The target is a thioredoxin-like protein, or possibly one domain of it, from the abalone Haliotis. The site combines a loop bearing a tryptophan, an acidic stretch running into a helix, and the loop beyond that helix.

Target sequence: MQMLTTKAGFDQALASSAGLVVVFFTADWSGPCRMMKPEAELMATKYSNVAFFMVNVDENSDTAEKCKIEGLPTFKFYKNGTEVDSLVGASGAGFEDKITHNQ

Starting binder, a 121-residue nanobody: QVQLQESGGGLVQPGGSLRLSCAASGRTSGILSMSWFRQAPGKEREFVAVAFWRSRLAFYADSVQGRFTVSRDDAKNTVYLQMNSLKPEDTAVYYCAILLKISPDRREYYWGQGTQVTVSA

Folding the sequences together gives this model.
């Protein structure tokens, strides 16, 4: 999965994607994020029509603030540049359910 | 290069409050975040709270959410940790950490020496 390191890169990723976009907001100090990273990578392989990205909140905190991230991990789901769903917390089954529902 | 000085630790009764401070001096260009970690005897160091330099966000460990508040003073390169409703389980050495962007490809944590917080029943 590609790491989005700037607000401009985040905006470009949303603008250039035609289908569902999933953004995983993460940090190295978060145990729950470390648990979810392999699951997110599996989903990126399984759902090849879905664009998957990461934002590290330490390196791209302005993006995290503008997306109103209040806890980690958070997954935000976008279509046509607009948020359509979100998931807070480390839930692999919940994550996959959100992917399939929003495809 | 960068030096961190924690202060404000001490002995407090359960339910009490303390305010920790961490001042950064020396080379402070490129700050990404300032954080608090803690280590109780016989345990691994654990994350407590983080404040970011380029946003107003703060994140907290679940065990302290709602009781601790991190804040910063940009002019003094200082971060604070307000600890309320303290419990014996909060007893630990509290460390301040700063994440600096050293070069476009490199970030490093620098650590303070720690300040002891003891919550005695």
């Amino acid at each position: 999965m590609q790491m989005l390191t700037t607000k401009a890169g985040f905006d470009q990723a949303l603008a250039s994607s035609a289908g569902l976009v999933v953004v995983f907001f993460t940090a190295d100090w978060s145990g729950p994020c470390r648990m979810m990273k392999p699951e997110a990578e599996l989903m990126a392989t399984k759902y090849s029509n879905v664009a998957f990205f990461m934002v590290n909140v330490d390196e791209n905190s302005d993006t995290a603030e503008k997306c109103k991230i209040e806890g980690l991990p958070t997954f935000k789901f976008y279509k046509n540049g607009t948020e359509v769903d979100s998931l807070v917390g480390a839930s692999g089954a919940g994550f996959e359910d959100k992917i399939t529902h929003n495809q | 290069q960068v030096q961190l000085q924690e202060s404000g630790g001490g002995l407090v009764q359960p339910g009490g409050s303390l305010r920790l401070s961490c001042a950064a001096s020396g080379r402070t260009s490129g700050i990404l975040s300032m954080s608090w970690f803690r280590q109780a005897p016989g345990k691994e160091r654990e994350f407590v709270a983080v404040a970011f330099w380029r946003s107003r966000l703060a994140f907290y460990a679940d065990s302290v959410q709602g009781r601790f508040t991190v804040s910063r003073d940009d002019a003094k390169n200082t971060v604070y940790l307000q600890m309320n409703s303290l419990k014996p389980e909060d007893t630990a050495v509290y460390y301040c950490a700063i994440l600096l962007k050293i070069s476009p490809d490199r970030r490093e944590y620098y650590w303070g020496q720690g300040t002891q917080v003891t919550v005695s029943a």

Both chains are numbered sequentially, without an antibody numbering scheme. Every structure, and every gain, loss or tie described here, is a computational estimate and not a measurement.

At the start, binder F37, F47, V50 and F59 surround target W29. Binder CDR2 runs along the helix carrying target S61, A64 and E65, while CDR3 reaches target D58 and E59. Each design modifies the incumbent, the best binder so far, and is compared with it.

The first design makes R54E in CDR2, where the arginine only grazes target S61, D62 and E65. Predicted affinity is essentially unchanged, and the incumbent stays. The glutamate still skims S61 and E65, so this position probably lies too far out for a charge reversal to matter.

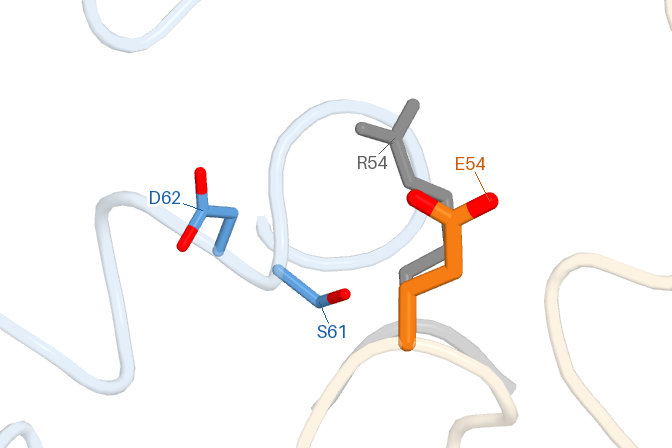
R54E near target S61 and D62, with the old side chain gray, the new one orange and the target's residues blue. Dashes in these pictures mark polar contacts in a single prediction; a bond that most other predictions lack is treated as absent in the text.

Next, F52W is paired with R54I. Binder F52, in CDR2, rests against target V57, D58 and S61, while R54 is peripheral. The pair is strongly disfavored by the calculation, and no reliable pose emerges. The larger indole may not fit, though the effect of the isoleucine cannot be separated out.

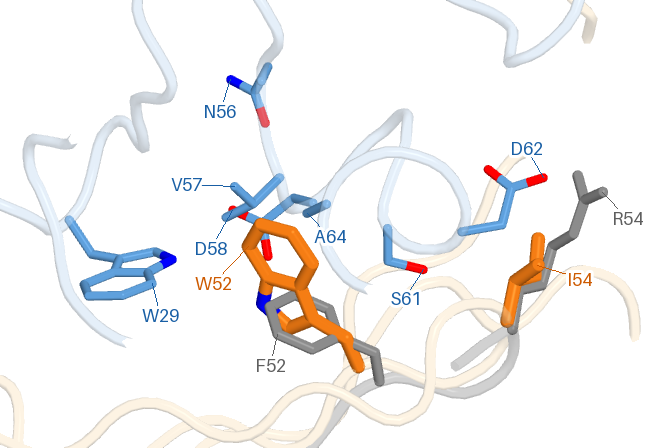
F52W and R54I, overlaid on the incumbent's pose, with target V57, D58 and S61.

F52L and F59R replace two CDR2 aromatics: F52, over target V57, D58 and S61, and F59, which touches target W29, V57 and I69 through L72. This design is expected to reduce affinity sharply, and its placement is uncertain. Losing both rings plausibly removes much of the hydrophobic contact.

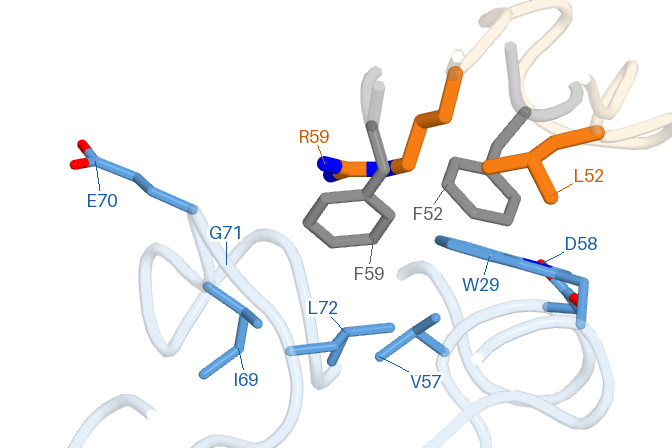
F52L and F59R with target W29, V57, D58 and I69 through L72.

S55L changes a CDR2 serine lying against target S61 and E65. It is expected to enhance affinity and becomes the incumbent. Leucine keeps both partners, and binder L57 gains contact with S61 and a backbone hydrogen bond to E65. Closer seating on the helix may outweigh what is lost: the contacts of binder S33 and F52 with target D58, and the salt bridge from binder R107 to target E59.

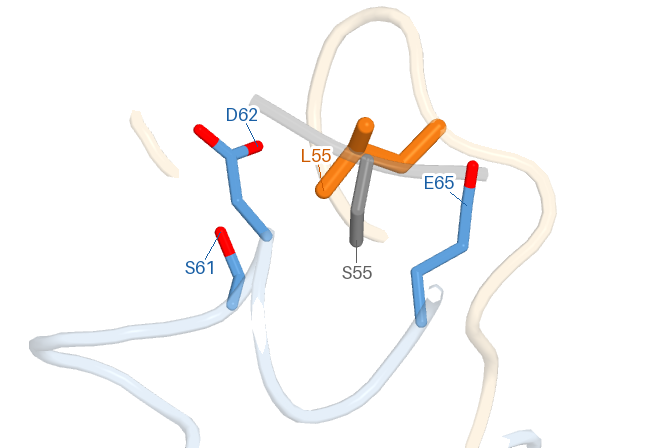
S55L beside target S61, D62 and E65.

L57S alters the CDR2 leucine that sits on target S61 and A64 and hydrogen-bonds through the backbone to E65. The calculation strongly disfavors it and finds no dependable pose. Serine is probably too small and polar to cover this face of the helix.

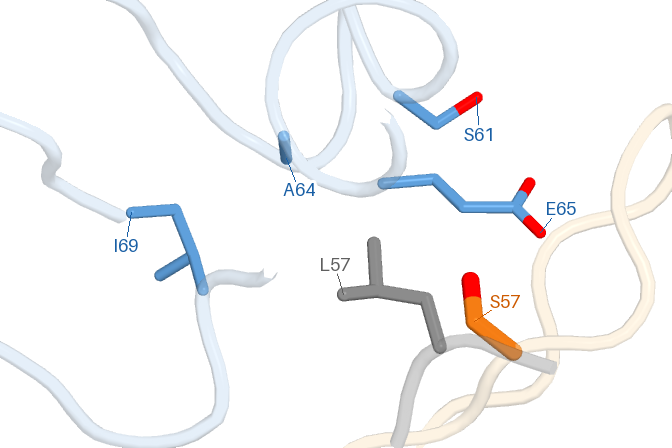
L57S with target S61, A64, E65 and I69.

F59P puts proline in place of the binder ring spanning target W29, V57 and I69 through L72. A large reduction in affinity is expected, with no well-defined complex. Proline offers little of the ring's surface and may also distort the backbone.

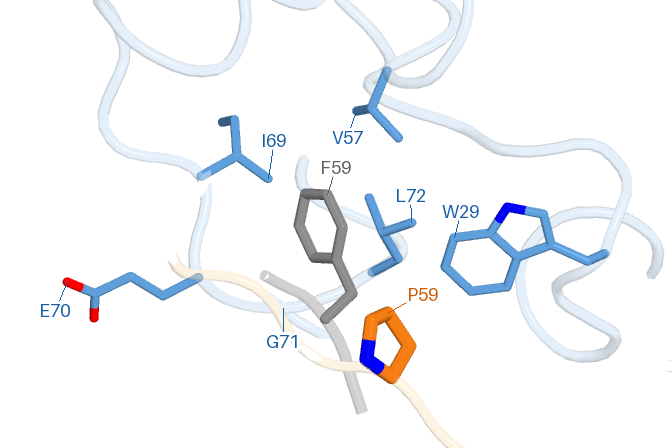
F59P with target W29, V57 and I69 through L72.

Two CDR2 substitutions, L55W and A58L, come together. Binder L55 contacts target S61 and E65, and binder A58 just brushes target E70. The design is disfavored by the calculation. Tryptophan adds contact with D62 and a hydrogen bond to S61, L58 remains marginal, and binder Y109 hydrogen-bonds to target D58. However, binder L57 loses its backbone bond to E65, so the added bulk may shift the loop.

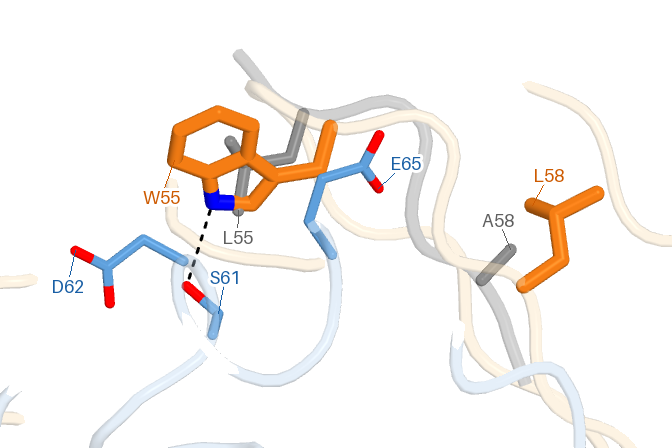
L55W and A58L near target S61, D62 and E65.

In CDR3, Y109I replaces a tyrosine in only glancing contact with target W29 and D58. It is expected to reduce affinity greatly, and no trustworthy pose results. Such light contacts do not explain the loss; the tyrosine may help shape CDR3.

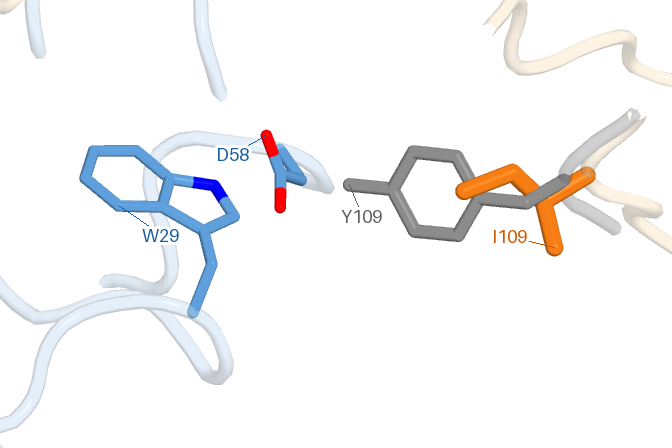
Y109I, overlaid on the incumbent's pose, with target W29 and D58.

L57Y returns to the binder leucine on target S61, A64 and E65. The substitution is heavily disfavored by the calculation, which cannot place the binder with confidence. Since serine also fares poorly, the position seems to need leucine's particular size and shape.

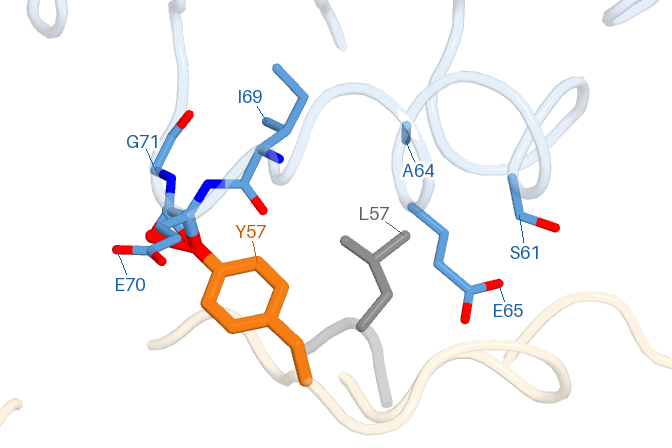
L57Y with target S61, A64, E65 and I69 through G71.

L55N accompanies L99I. Binder L55 lies on target S61 and E65, and L99, in CDR3, on target D58. Together they are expected to reduce affinity substantially. Asparagine hydrogen-bonds to S61 and D62, I99 stays on D58, and binder L32, S33 and F52 gain contacts there too. Yet binder R56 and L57 both lose their backbone bonds to E65, and L57 leaves S61. The new polar contacts apparently do not compensate, although neither substitution can be singled out.

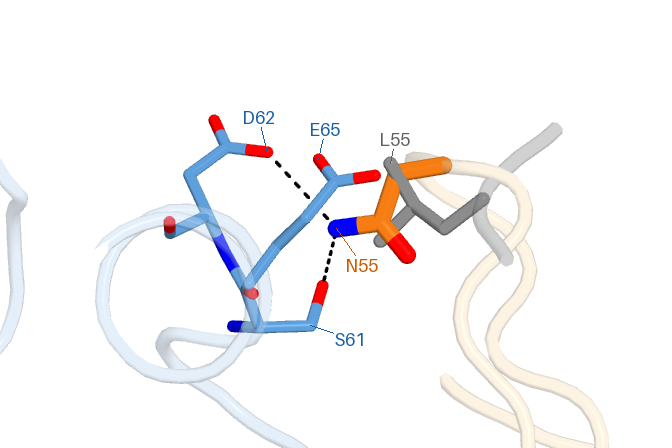
L55N beside target S61, D62 and E65.

F59R now appears alone, replacing the binder ring that contacts target W29, V57 and I69 through L72. The calculation strongly disfavors it, again without a reliable pose. This substitution is thus damaging even with F52 intact, probably because a flexible, charged side chain suits this largely nonpolar patch poorly.

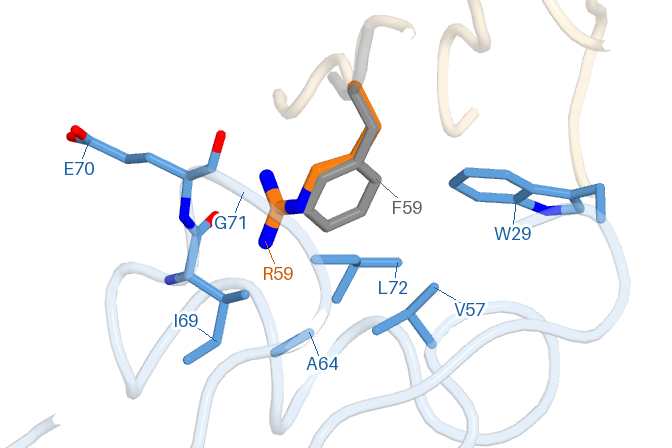
F59R, overlaid on the incumbent's pose, with target W29, V57 and I69 through L72.

F52Y adds a hydroxyl to the binder ring that currently touches target V57 and S61. It is favored by the calculation and joins L55 in the new incumbent. Tyrosine keeps those contacts, packs against target D58 and hydrogen-bonds to it, and binder R107 regains its salt bridge to target E59. The likely benefit is a donor for the aspartate with no sacrifice of ring packing.

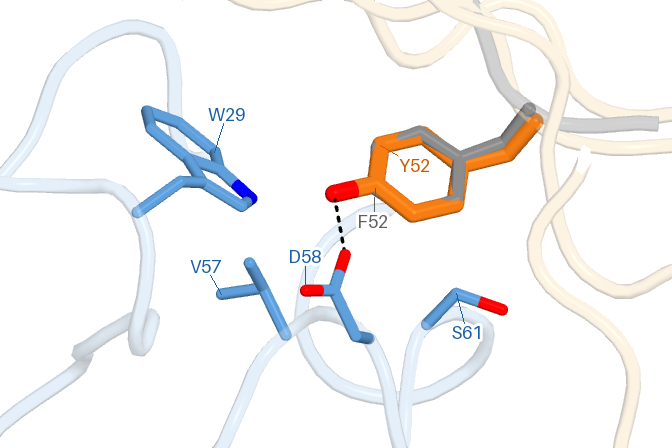
F52Y with target W29, V57, D58 and S61.

V50L and Y109T change a CDR2 valine packed against target W29 and the CDR3 tyrosine that skims target W29 and D58. Affinity is expected to drop steeply, and the pose is unresolved. Leucine could crowd W29, but the Y109I result suggests that losing the tyrosine could be enough.

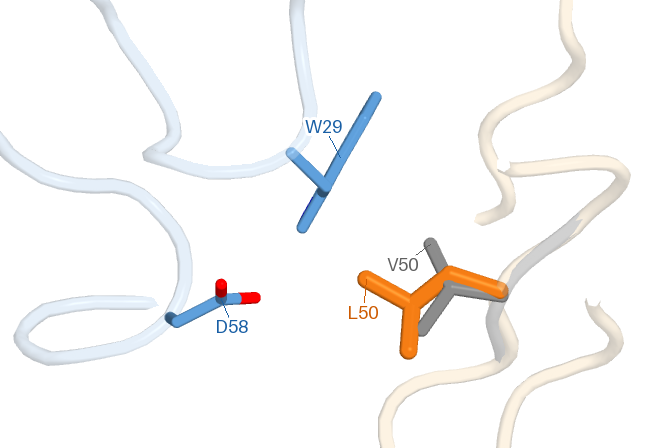
V50L, overlaid on the incumbent's pose, with target W29 and D58.

R54N replaces a binder arginine that now has no persistent contact with the target. The calculation is indifferent, so the incumbent stands. Asparagine makes no lasting contact either, consistent with a position facing solvent.

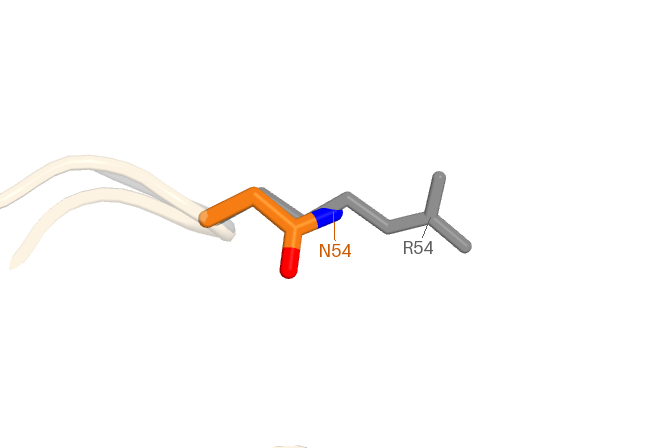
R54N, with no target residue close enough to be drawn.

L55T is combined with A58T, changing the binder leucine on target S61 and E65 and the alanine that grazes target E70. The pair is expected to enhance affinity, and both are carried forward. T55 touches S61, D62 and E65, while T58 has no stable target contact. Binder Y52 gains a hydrogen bond to target W29, and binder L57 loses its backbone bond to E65. A small resettling of CDR2 may be responsible, but neither threonine can be credited alone.

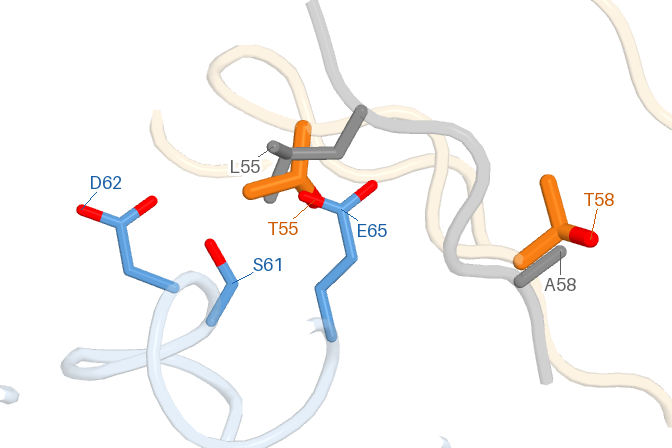
L55T and A58T near target S61, D62 and E65.

R107A shortens the CDR3 arginine that forms salt bridges with target D28 and E59. It is strongly disfavored by the calculation. Alanine scarcely reaches E59 and cannot pair with either carboxylate, which suggests that positive charge is valuable at this acidic edge.

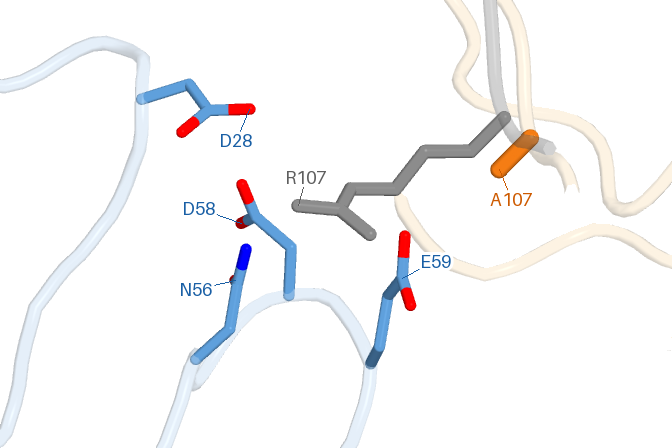
R107A with target D28, N56, D58 and E59.

S29F and T55S alter a CDR1 serine with no steady partner and the binder threonine on target S61, D62 and E65. Expected affinity stays about level, and neither is adopted. F29 finds no partner, while S55 hydrogen-bonds to S61 and keeps E65 but loses D62. Either small hydroxyl side chain seems acceptable at position 55 in this background.

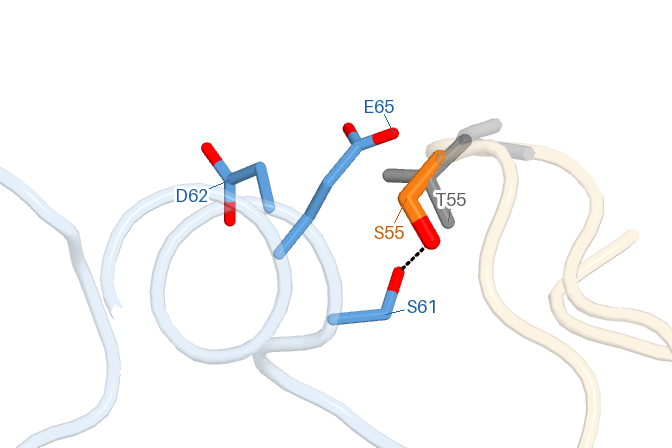
T55S beside target S61, D62 and E65.

F59I puts an aliphatic side chain where the binder ring meets target W29, V57 and I69 through L72. It is expected to reduce affinity. Isoleucine retains only V57, E70 and G71. Binder Y60 gains a backbone bond with target E70 and binder Y109 engages target W29, but the Y52 bond to W29 and both R107 salt bridges disappear. Hydrophobicity seems to preserve a pose, without replacing the ring's reach.

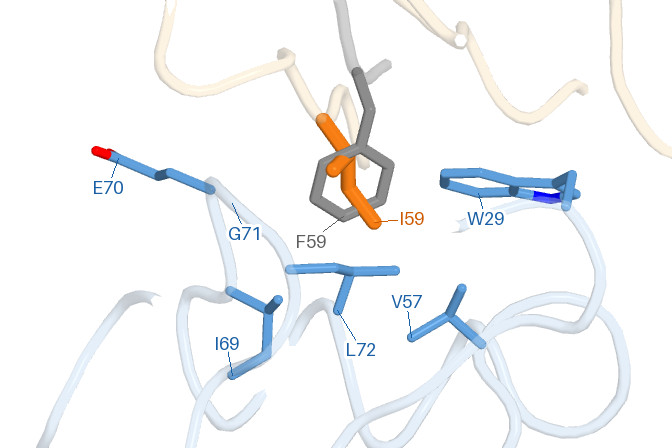
F59I with target W29, V57 and I69 through L72.

L57F introduces a ring where the binder leucine packs against target S61, A64 and E65. The calculation strongly disfavors it and yields no credible pose. As with tyrosine, the ring probably fits badly against the helix, even without a hydroxyl.

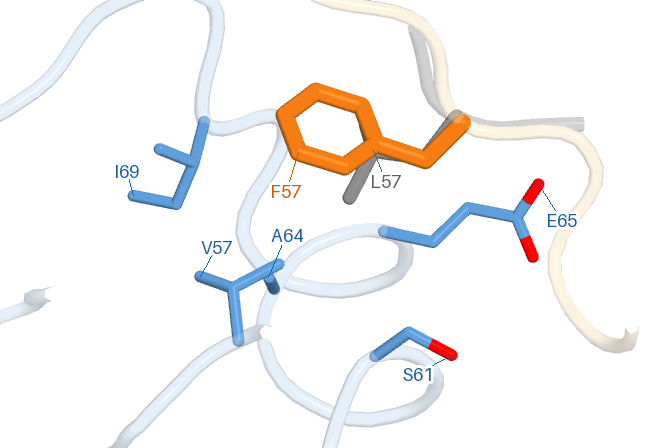
L57F, overlaid on the incumbent's pose, with target V57, S61, A64, E65 and I69.

The best design overall carries F52Y, S55T and A58T relative to the start. It has a confidently modelled interface and is expected to enhance affinity greatly over the starting nanobody.

Final sequence: QVQLQESGGGLVQPGGSLRLSCAASGRTSGILSMSWFRQAPGKEREFVAVAYWRTRLTFYADSVQGRFTVSRDDAKNTVYLQMNSLKPEDTAVYYCAILLKISPDRREYYWGQGTQVTVSA

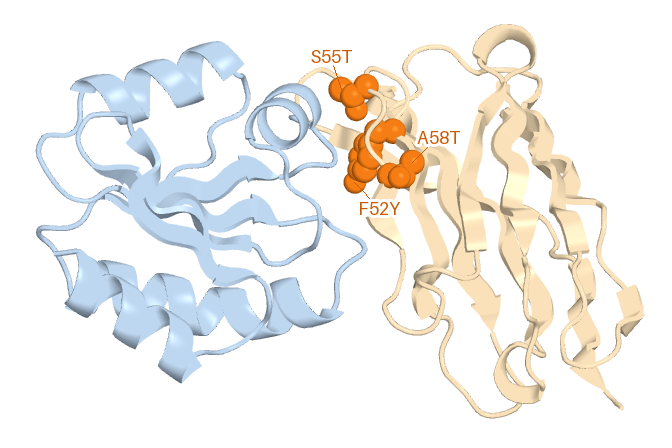
The final complex, with the target pale blue, the binder pale orange and the side chains that differ from the start as orange spheres.

Against this target, the predictions favor a hydrophobic cradle for W29, formed by binder F37, F47, V50 and F59, with the F59 ring also reaching target V57 and I69 through L72. They favor tyrosine at binder position 52, hydrogen-bonding to target W29 and D58, and arginine at 107, pairing with target D28 and E59. Along the helix, they favor leucine at binder position 57, with the R56 backbone bonded to target E65. Position 55 accepts leucine, threonine or serine depending on its background, and position 54 tolerates glutamate or asparagine.

The predictions argue against serine or aromatic rings at binder position 57, against arginine, proline or isoleucine at 59, and against removing R107 or the lightly contacting Y109. Tryptophan or leucine at 52, tryptophan or asparagine at 55, and V50L, A58L and L99I appear only in disfavored pairs, so the case against each is less certain.